A binder for this site on a methyltransferase small domain-containing protein from a Marinimicrobia bacterium faced a mixed chemical problem. Hydrophobic side chains on helices and strands lay among charged ones, so covering the oily surface risked stranding a charge without a partner.

Target sequence: MGSLHGLSVLDIFAGSGILGFEAASRGAAKLTFVDNNRKVIELIKANCYKLGNEVQSNVFCSKWDMFLKQKYQYDIIFADPPYGKIDIAQLTEKCFSSLLNNGRFILESSKRDDIPTGGIIKHYGDTIVTIWTKSV

Starting design, a 93-residue minibinder: MRRRERRFVRRLIRALKELAREAPGNPAIRKALRYLIMFDDIFPEPSLSADGISGYIFFIELYLRHEDGDSPDVRRALRVLRRFREEVRRLRR

Folding the sequences together gives this model.
């Protein structure tokens, strides 16, 4: 399934917001941006509405694990965590549990990260992207 | 209409590839290119809107300014991206 049309997307280490805004360009209906850095969040907020009125956006300044305790569910979750600072296994487990049926968790990592099994691995240069799908 | 938007995105990818080739050590340009390629690979069935594409290009520009805005490589990239953002208005028709 290759369409984002109508889907709810979480970017849980939002950074510049580039992942979420790419998702919007591909038809995502709802975007949630999470980052624990206030400057990052203010930048996203200031520019979020330039996407027009077709996309609902939500922006939260929070740690990733605190945010996921709120038990919201998503069709797609993107994670591009900072190197060496995040327990990847725990992140994967909690993000996977926050997926709707047929949802996908998409993780960016390096070759040196210990990545949980069960995902499809794709290579984009030196970056590894792993995709898990929550089966019904 | 989706065919026009997809061809526009492919033109953008080609332009970013050229910019990355001209600035091989610039991680910000490489990251922008990687995400665009990744999305095109993973979500090939397009539901692209001109407003969405315009917003995305704007956020690439914003990202590049934040990461390395004083770099000649980034300044060149911003000029190219601004042209693409201005061109995307034609996709609305």
């Amino acid at each position: 399934m290759g369409s984002l049309h109508g889907l709810s997307v979480l970017d849980i280490f939002a950074g510049s917001g580039i992942l979420g805004f790419e998702a919007a360009s591909r038809g995502a209906a709802k975007l949630t941006f999470v980052d624990n850095n206030r400057k990052v969040i203010e930048l996203i907020k200031a520019n979020c509405y330039k996407l027009g009125n077709e996309v609902q956006s939500n922006v939260f300044c929070s740690k990733w694990d605190m945010f996921l305790k709120q038990k919201y569910q998503y069709d797609i979750i993107f994670a591009d965590p900072p190197y060496g600072k995040i327990d990847i296994a725990q992140l994967t487990e909690k993000c996977f549990s926050s997926l709707l049926n047929n949802g996908r968790f998409i993780l960016e990592s390096s070759k040196r990260d210990d990545i949980p099994t069960g995902g499809i691995i794709k290579h984009y240069g030196d970056t590894i992207v792993t995709i898990w799908t929550k089966s019904v | 209409m989706r065919r026009r938007e997809r061809r526009f995105v492919r033109r953008l990818i080609r332009a970013l590839k050229e910019l990355a080739r001209e600035a091989p050590g610039n991680p910000a340009i490489r990251k922008a290119l990687r995400y665009l390629i990744m999305f095109d690979d993973i979500f090939p069935e397009p539901s692209l809107s001109a407003d969405g594409i315009s917003g995305y290009i704007f956020f690439i520009e914003l990202y590049l300014r934040h990461e390395d805005g004083d770099s000649p490589d980034v300044r060149r990239a911003l000029r190219v991206l601004r042209r693409f953002r201005e061109e995307v208005r034609r996709l609305r028709r």

All structures and binding outcomes here were computed, not measured. Each candidate altered the parent sequence, meaning the best binder so far.

## Candidate 1

Phe39→Leu/Phe43→Gln replaced two binder rings. Phe39, in helix 2, lay against target residues including Leu19, Ala23 and Phe78, while Phe43, in the following loop, covered the target's Ile76, Phe78 and Ile106. In the computational screen, the pair was predicted to weaken binding greatly. No reliable bound arrangement emerged. The hydrophobic patch probably needed more cover, though neither substitution could be blamed individually.

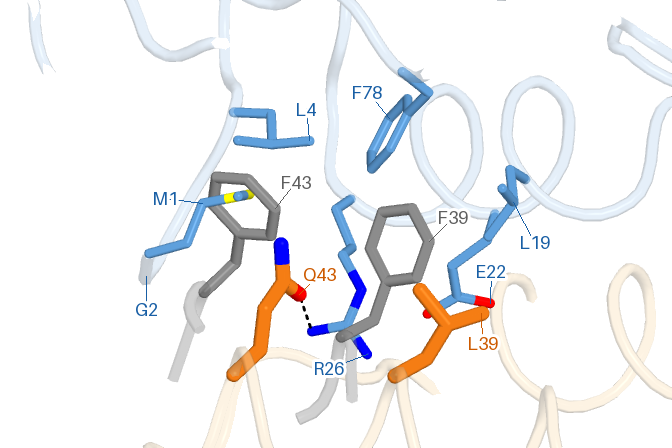
Phe39→Leu/Phe43→Gln near target Leu4, Leu19, Arg26 and Phe78, with old side chains gray, new ones orange and target residues blue. Only one of the repeated predictions is pictured each time, with dashes for its possible hydrogen bonds; the text goes by what most predictions agree on, which may be fewer bonds.

## Candidate 2

Tyr35→Arg changed a helix 2 residue that touched the target's Ile18 and Leu19 and hydrogen-bonded to its Asp80 and Glu108. This binder was predicted to match the parent sequence. Arginine kept both hydrophobic contacts and formed salt bridges with both acids, but the binder's Arg34 lost its bridge to Glu108, perhaps cancelling the gain.

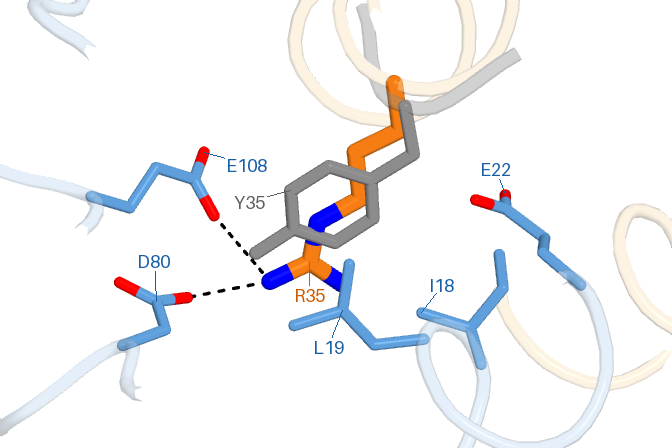
Tyr35→Arg with target Ile18, Leu19, Asp80 and Glu108.

## Candidate 3

Pro46→Phe altered a loop residue with no lasting target contact. The variant was expected to bind much more tightly and became the parent sequence. The ring settled against the target's Ser25 and Arg26, and the binder's Ser47 gained a backbone hydrogen bond to Ser25. Added contact surface and release from proline's constraint may both have helped.

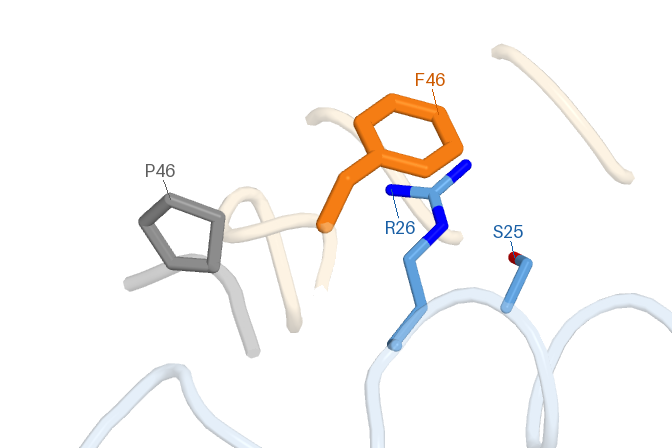
Pro46→Phe with target Ser25 and Arg26.

## Candidate 4

Phe59→Ile removed a helix 3 ring resting on the target's Phe21, Asn47, Lys50 and Leu51. The screen predicted far weaker binding. Isoleucine reached only Ile18 and Phe21, and the binder's loop lost several contacts. A short, branched side chain apparently could not span this surface.

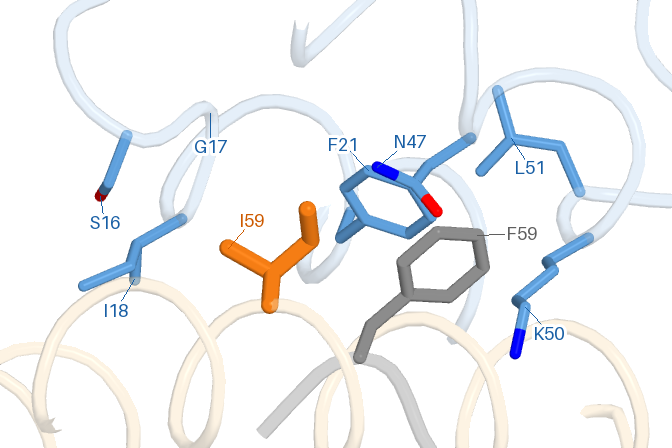
Phe59→Ile with target Ile18, Phe21, Asn47, Lys50 and Leu51.

## Candidate 5

Tyr56→Ser shrank a helix 3 residue that hydrogen-bonded to the target's Glu22 and pressed against Glu22 and Ser25. The resulting binder outbound the parent sequence in the prediction and replaced it. Serine kept the Glu22 bond and added one to Ser25 through its backbone, while the binder's Ile42 and Glu45 gained polar links to the target's Arg104. Less bulk probably let the binder reseat itself.

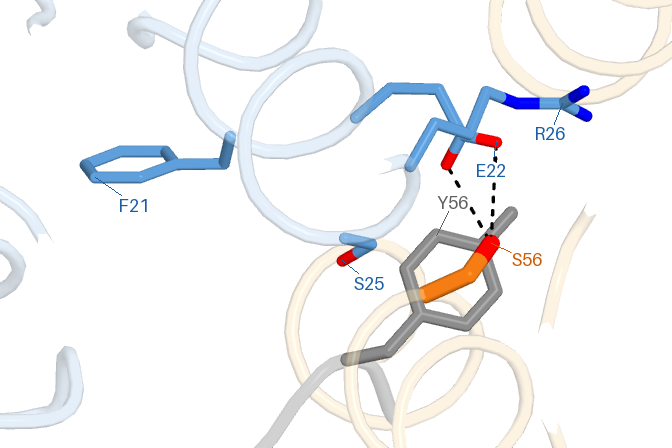
Tyr56→Ser with target Phe21, Glu22, Ser25 and Arg26.

## Candidate 6

Phe59→Tyr added a hydroxyl to the ring now lying on the target's Phe21, Lys50 and Leu51. The variant was expected to bind about as well as the parent sequence, which was retained. Tyrosine kept those contacts and hydrogen-bonded to the target backbone at Asn47 and Leu51. The new bonds may only have repaid the cost of displacing water.

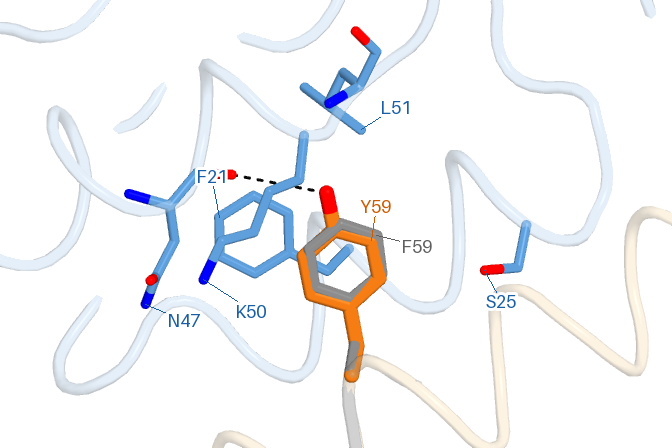
Phe59→Tyr with target Phe21, Asn47, Lys50 and Leu51.

## Candidate 7

Leu62→Val shortened a helix 3 side chain touching the target's Lys50. In the screen, predicted binding was essentially unchanged. Valine touched the target's Asn47 instead, seemingly an even trade.

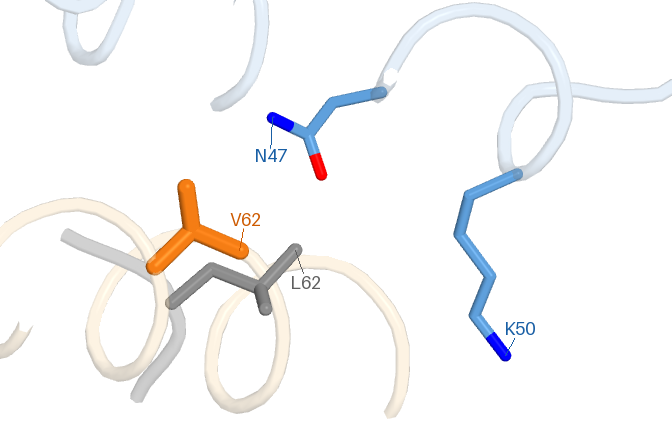
Leu62→Val with target Asn47 and Lys50.

## Candidate 8

Ala32→Val enlarged a helix 2 residue that grazed the target's Ile18. The modelled binder matched the parent sequence. Valine also only brushed Ile18, so the added carbons probably buried little.

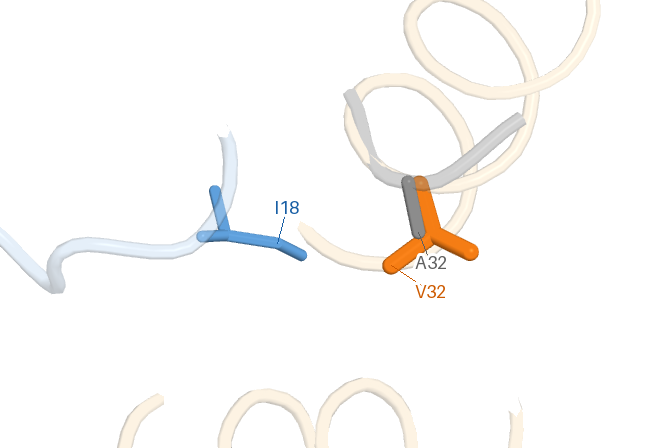
Ala32→Val with target Ile18.

## Candidate 9

Leu48→Pro replaced a loop residue nestled against the target's Ser25 and Arg26. The variant was expected to bind less tightly. Proline held no persistent contact, and the binder's Leu62 left the target's Lys50. Lost packing or a constrained backbone could explain the decline.

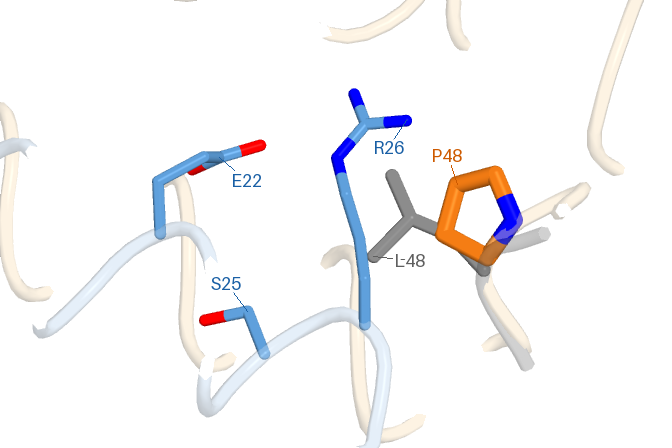
Leu48→Pro with target Glu22, Ser25 and Arg26.

## Candidate 10

Ser47→Gly/His66→Gln changed a loop serine, by then without stable target contact, and a helix 3 histidine touching the target's Leu43. The screen predicted stronger binding, and both substitutions entered the parent sequence. Gln66 kept Leu43 and hydrogen-bonded to the target's Asn47, while Gly47 just skimmed the target's Arg26. The amide pairing or a more flexible loop could have helped, but neither was tested alone.

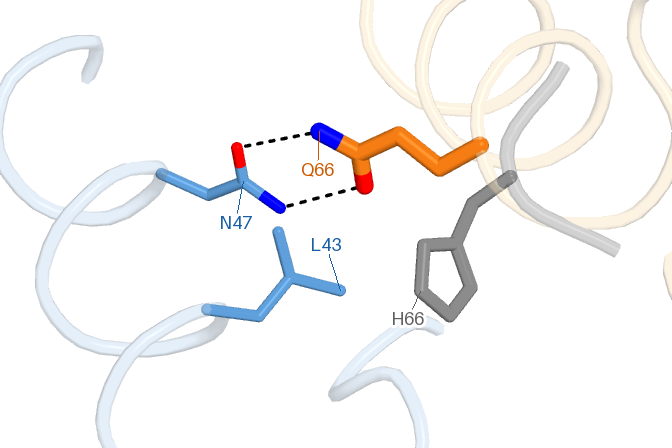
His66→Gln with target Leu43 and Asn47.

## Candidate 11

Phe59→Trp enlarged the ring on the target's Phe21, Lys50 and Leu51. This binder was computed to equal the parent sequence. Tryptophan kept all three contacts and added the target's Asn47, suggesting that phenylalanine already covered the useful surface.

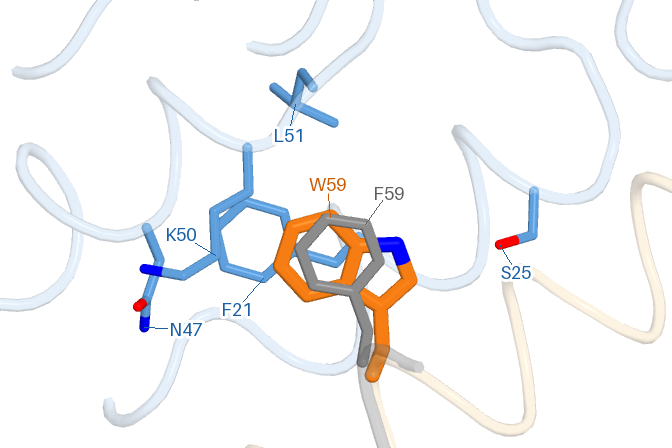
Phe59→Trp with target Phe21, Asn47, Lys50 and Leu51.

## Candidate 12

Asp40→Tyr/Phe59→Met altered the same ring and a helix 2 acid paired with the target's Arg26. The variant was expected to bind far less tightly. Tyr40 lay against Arg26 without a salt bridge, Met59 missed the target's Lys50, and two polar links to the target's Arg104 disappeared. This fitted an aromatic preference at position 59, although Tyr40 might also have been responsible.

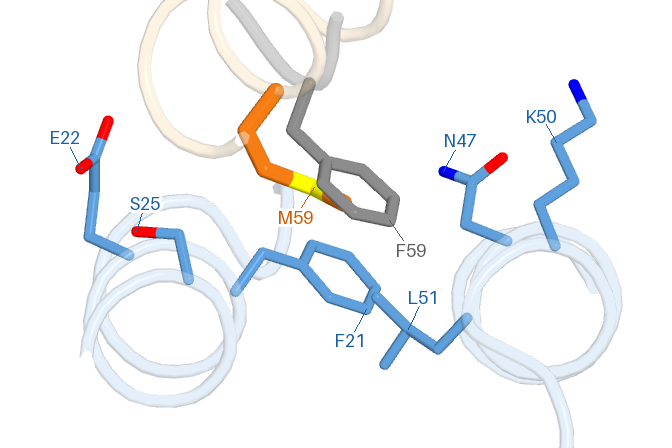
Phe59→Met with target Phe21, Lys50 and Leu51.

## Candidate 13

Ile42→Ala/Ser56→Thr changed a helix 2 residue packed against the target's Lys122 and Ile131, and the serine bonded to its Glu22 and Ser25. The screen predicted weaker binding. Thr56 preserved both hydrogen bonds, but Ala42 lost Lys122, and the binder's Asp41 lost its salt bridge to that lysine. Truncation at position 42 was a plausible cause, though threonine's extra bulk could have contributed.

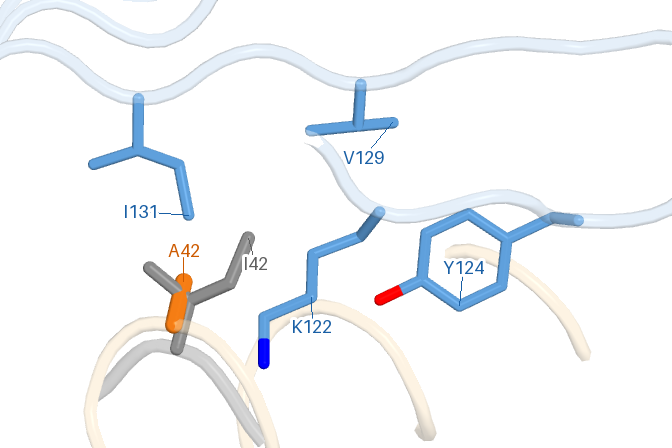
Ile42→Ala with target Lys122, Tyr124, Val129 and Ile131.

## Candidate 14

Tyr35→Phe/Ile42→Val removed the hydroxyl bonded to the target's Glu108 and trimmed the isoleucine touching its Lys122 and Ile131. The modelled binder underperformed the parent sequence. Phe35 kept the target's Ile18 and Leu19 but lost Glu108. Val42, like alanine, lost Lys122, and the binder's Asp41 again lost its bridge. Either an unpartnered acid or an unsupported lysine could have been costly.

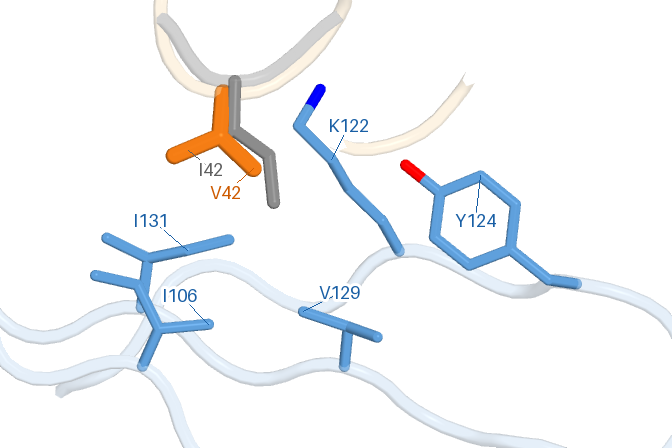
Ile42→Val with target Lys122, Tyr124, Val129 and Ile131.

## Candidate 15

Asp40→Asn neutralized the acid paired with the target's Arg26. The variant was expected to bind as well as the parent sequence. Asparagine hydrogen-bonded to Arg26, so a neutral polar partner apparently sufficed.

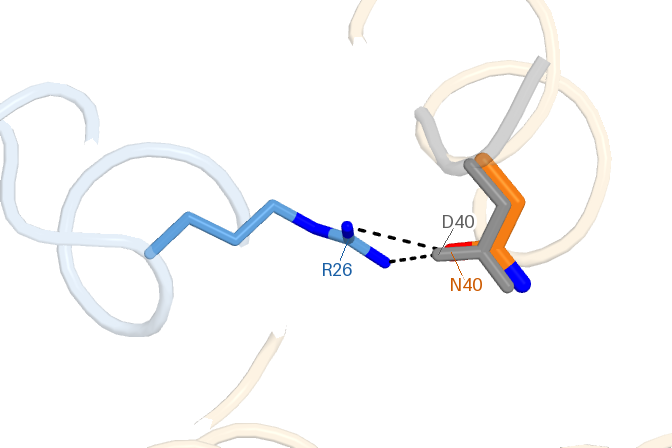
Asp40→Asn with target Arg26.

## Candidate 16

Met38→Phe/Phe58→Glu replaced a helix 2 methionine contacting the target's Phe78, Tyr124 and Val129, and a helix 3 ring on its Lys50. In the screen, predicted binding fell sharply. Phe38 additionally reached the target's Leu19 and Ile106, but Glu58 found no lasting partner despite its opposite charge to lysine, and other binder contacts slipped. Crowding at position 38 and lost packing at 58 were both possible causes.

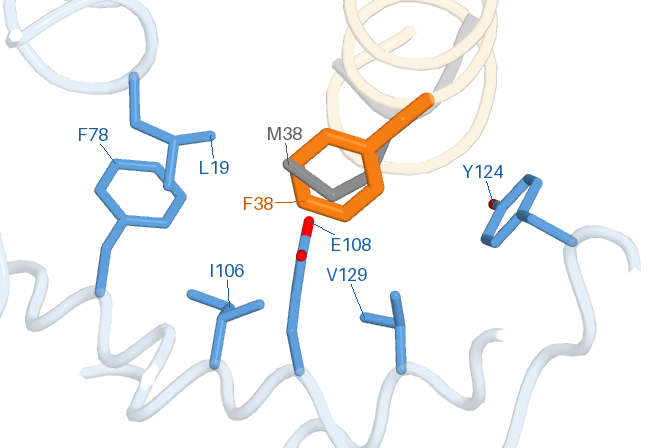
Met38→Phe with target Leu19, Phe78, Ile106, Tyr124 and Val129.

## Candidate 17

Gly52→Ser added a side chain where helix 3 grazed the target's Ser25. This binder was predicted to fall short of the parent sequence. Serine still hardly touched Ser25, while the binder's Asp40, Phe46 and Leu48 lost contacts with the target's Arg26, Leu7 and Ser25, respectively. The added atoms may have nudged the neighboring loop aside.

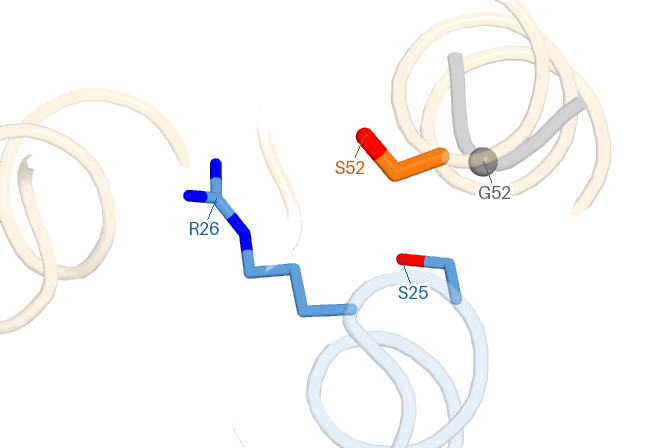
Gly52→Ser with target Ser25 and Arg26.

## Candidate 18

Leu62→Trp enlarged a residue now touching the target's Asn47 and Lys50. The variant was expected to bind less tightly. Tryptophan lay on the target's Leu43 and Asn47, and the binder's Gln66 lost both partners. Unlike the small valine, the indole apparently crowded out a useful neighbor.

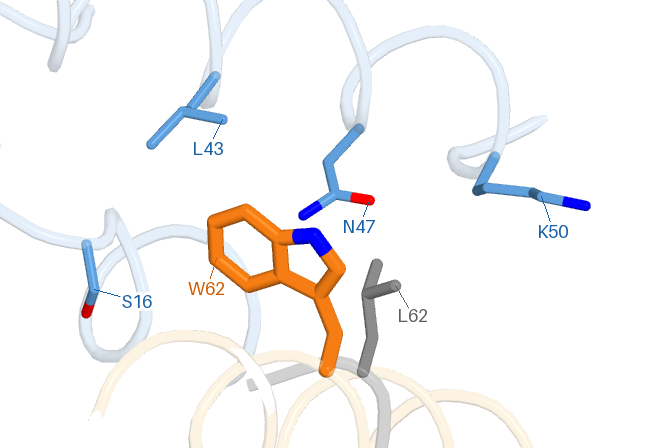
Leu62→Trp with target Leu43, Asn47 and Lys50.

## Candidate 19

Glu18→Arg reversed a helix 1 charge that had no regular target contact. The screen predicted about the same binding. Arginine likewise stayed clear of the target, which probably explained the indifference.

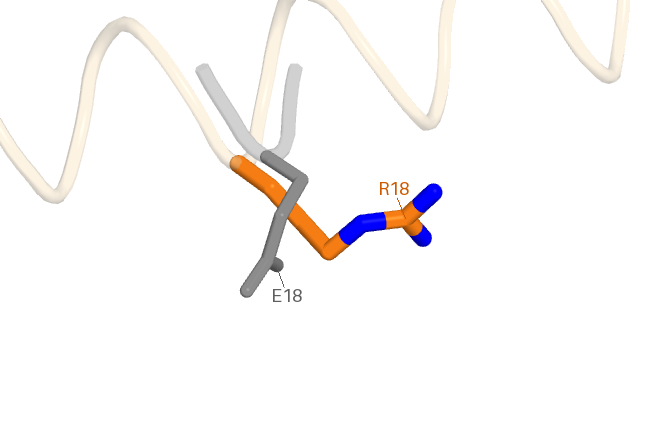
Glu18→Arg, with no target residue close enough to draw.

## What the predictions favored

The best design was candidate 10, carrying Pro46→Phe/Ser47→Gly/Tyr56→Ser/His66→Gln. It had a confidently modelled interface and was predicted to bind far better than the starting design.

Final sequence: MRRRERRFVRRLIRALKELAREAPGNPAIRKALRYLIMFDDIFPEFGLSADGISGSIFFIELYLRQEDGDSPDVRRALRVLRRFREEVRRLRR

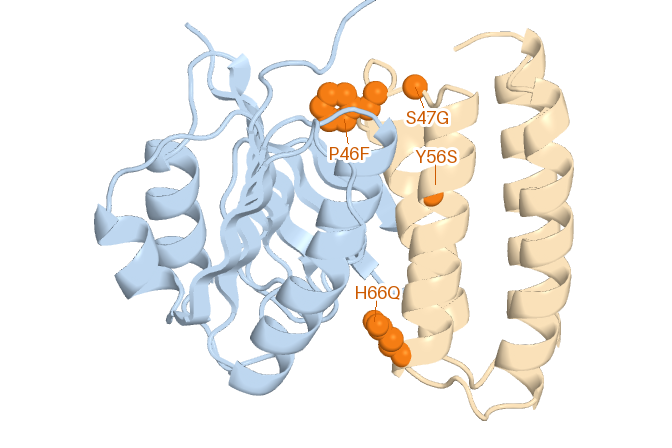
The whole final complex, with the target pale blue, the binder pale orange and side chains differing from the start as orange spheres.

The predictions favored hydrophobic cover around the target's Phe78, supplied by binder Met38, Phe39 and Phe43, though these were never varied singly. Binder position 59 did best with an aromatic ring across the target's Phe21, Lys50 and Leu51. The loop favored Leu48 beside the target's Ser25 and Arg26, and Phe46, which ended up against the target's Leu4 and Leu7.

Polar partners belonged around that core: tyrosine or arginine at binder position 35 for the target's Glu108, aspartate or asparagine at 40 for Arg26, and a small serine at 56 for Glu22. Paired substitutions gave more tentative support to binder Gln66 facing the target's Asn47, and to a full-length Ile42 beside its Lys122.

The predictions argued against removing the ring at binder position 59, replacing both Phe39 and Phe43, placing proline at 48, and adding bulk with serine at 52 or tryptophan at 62.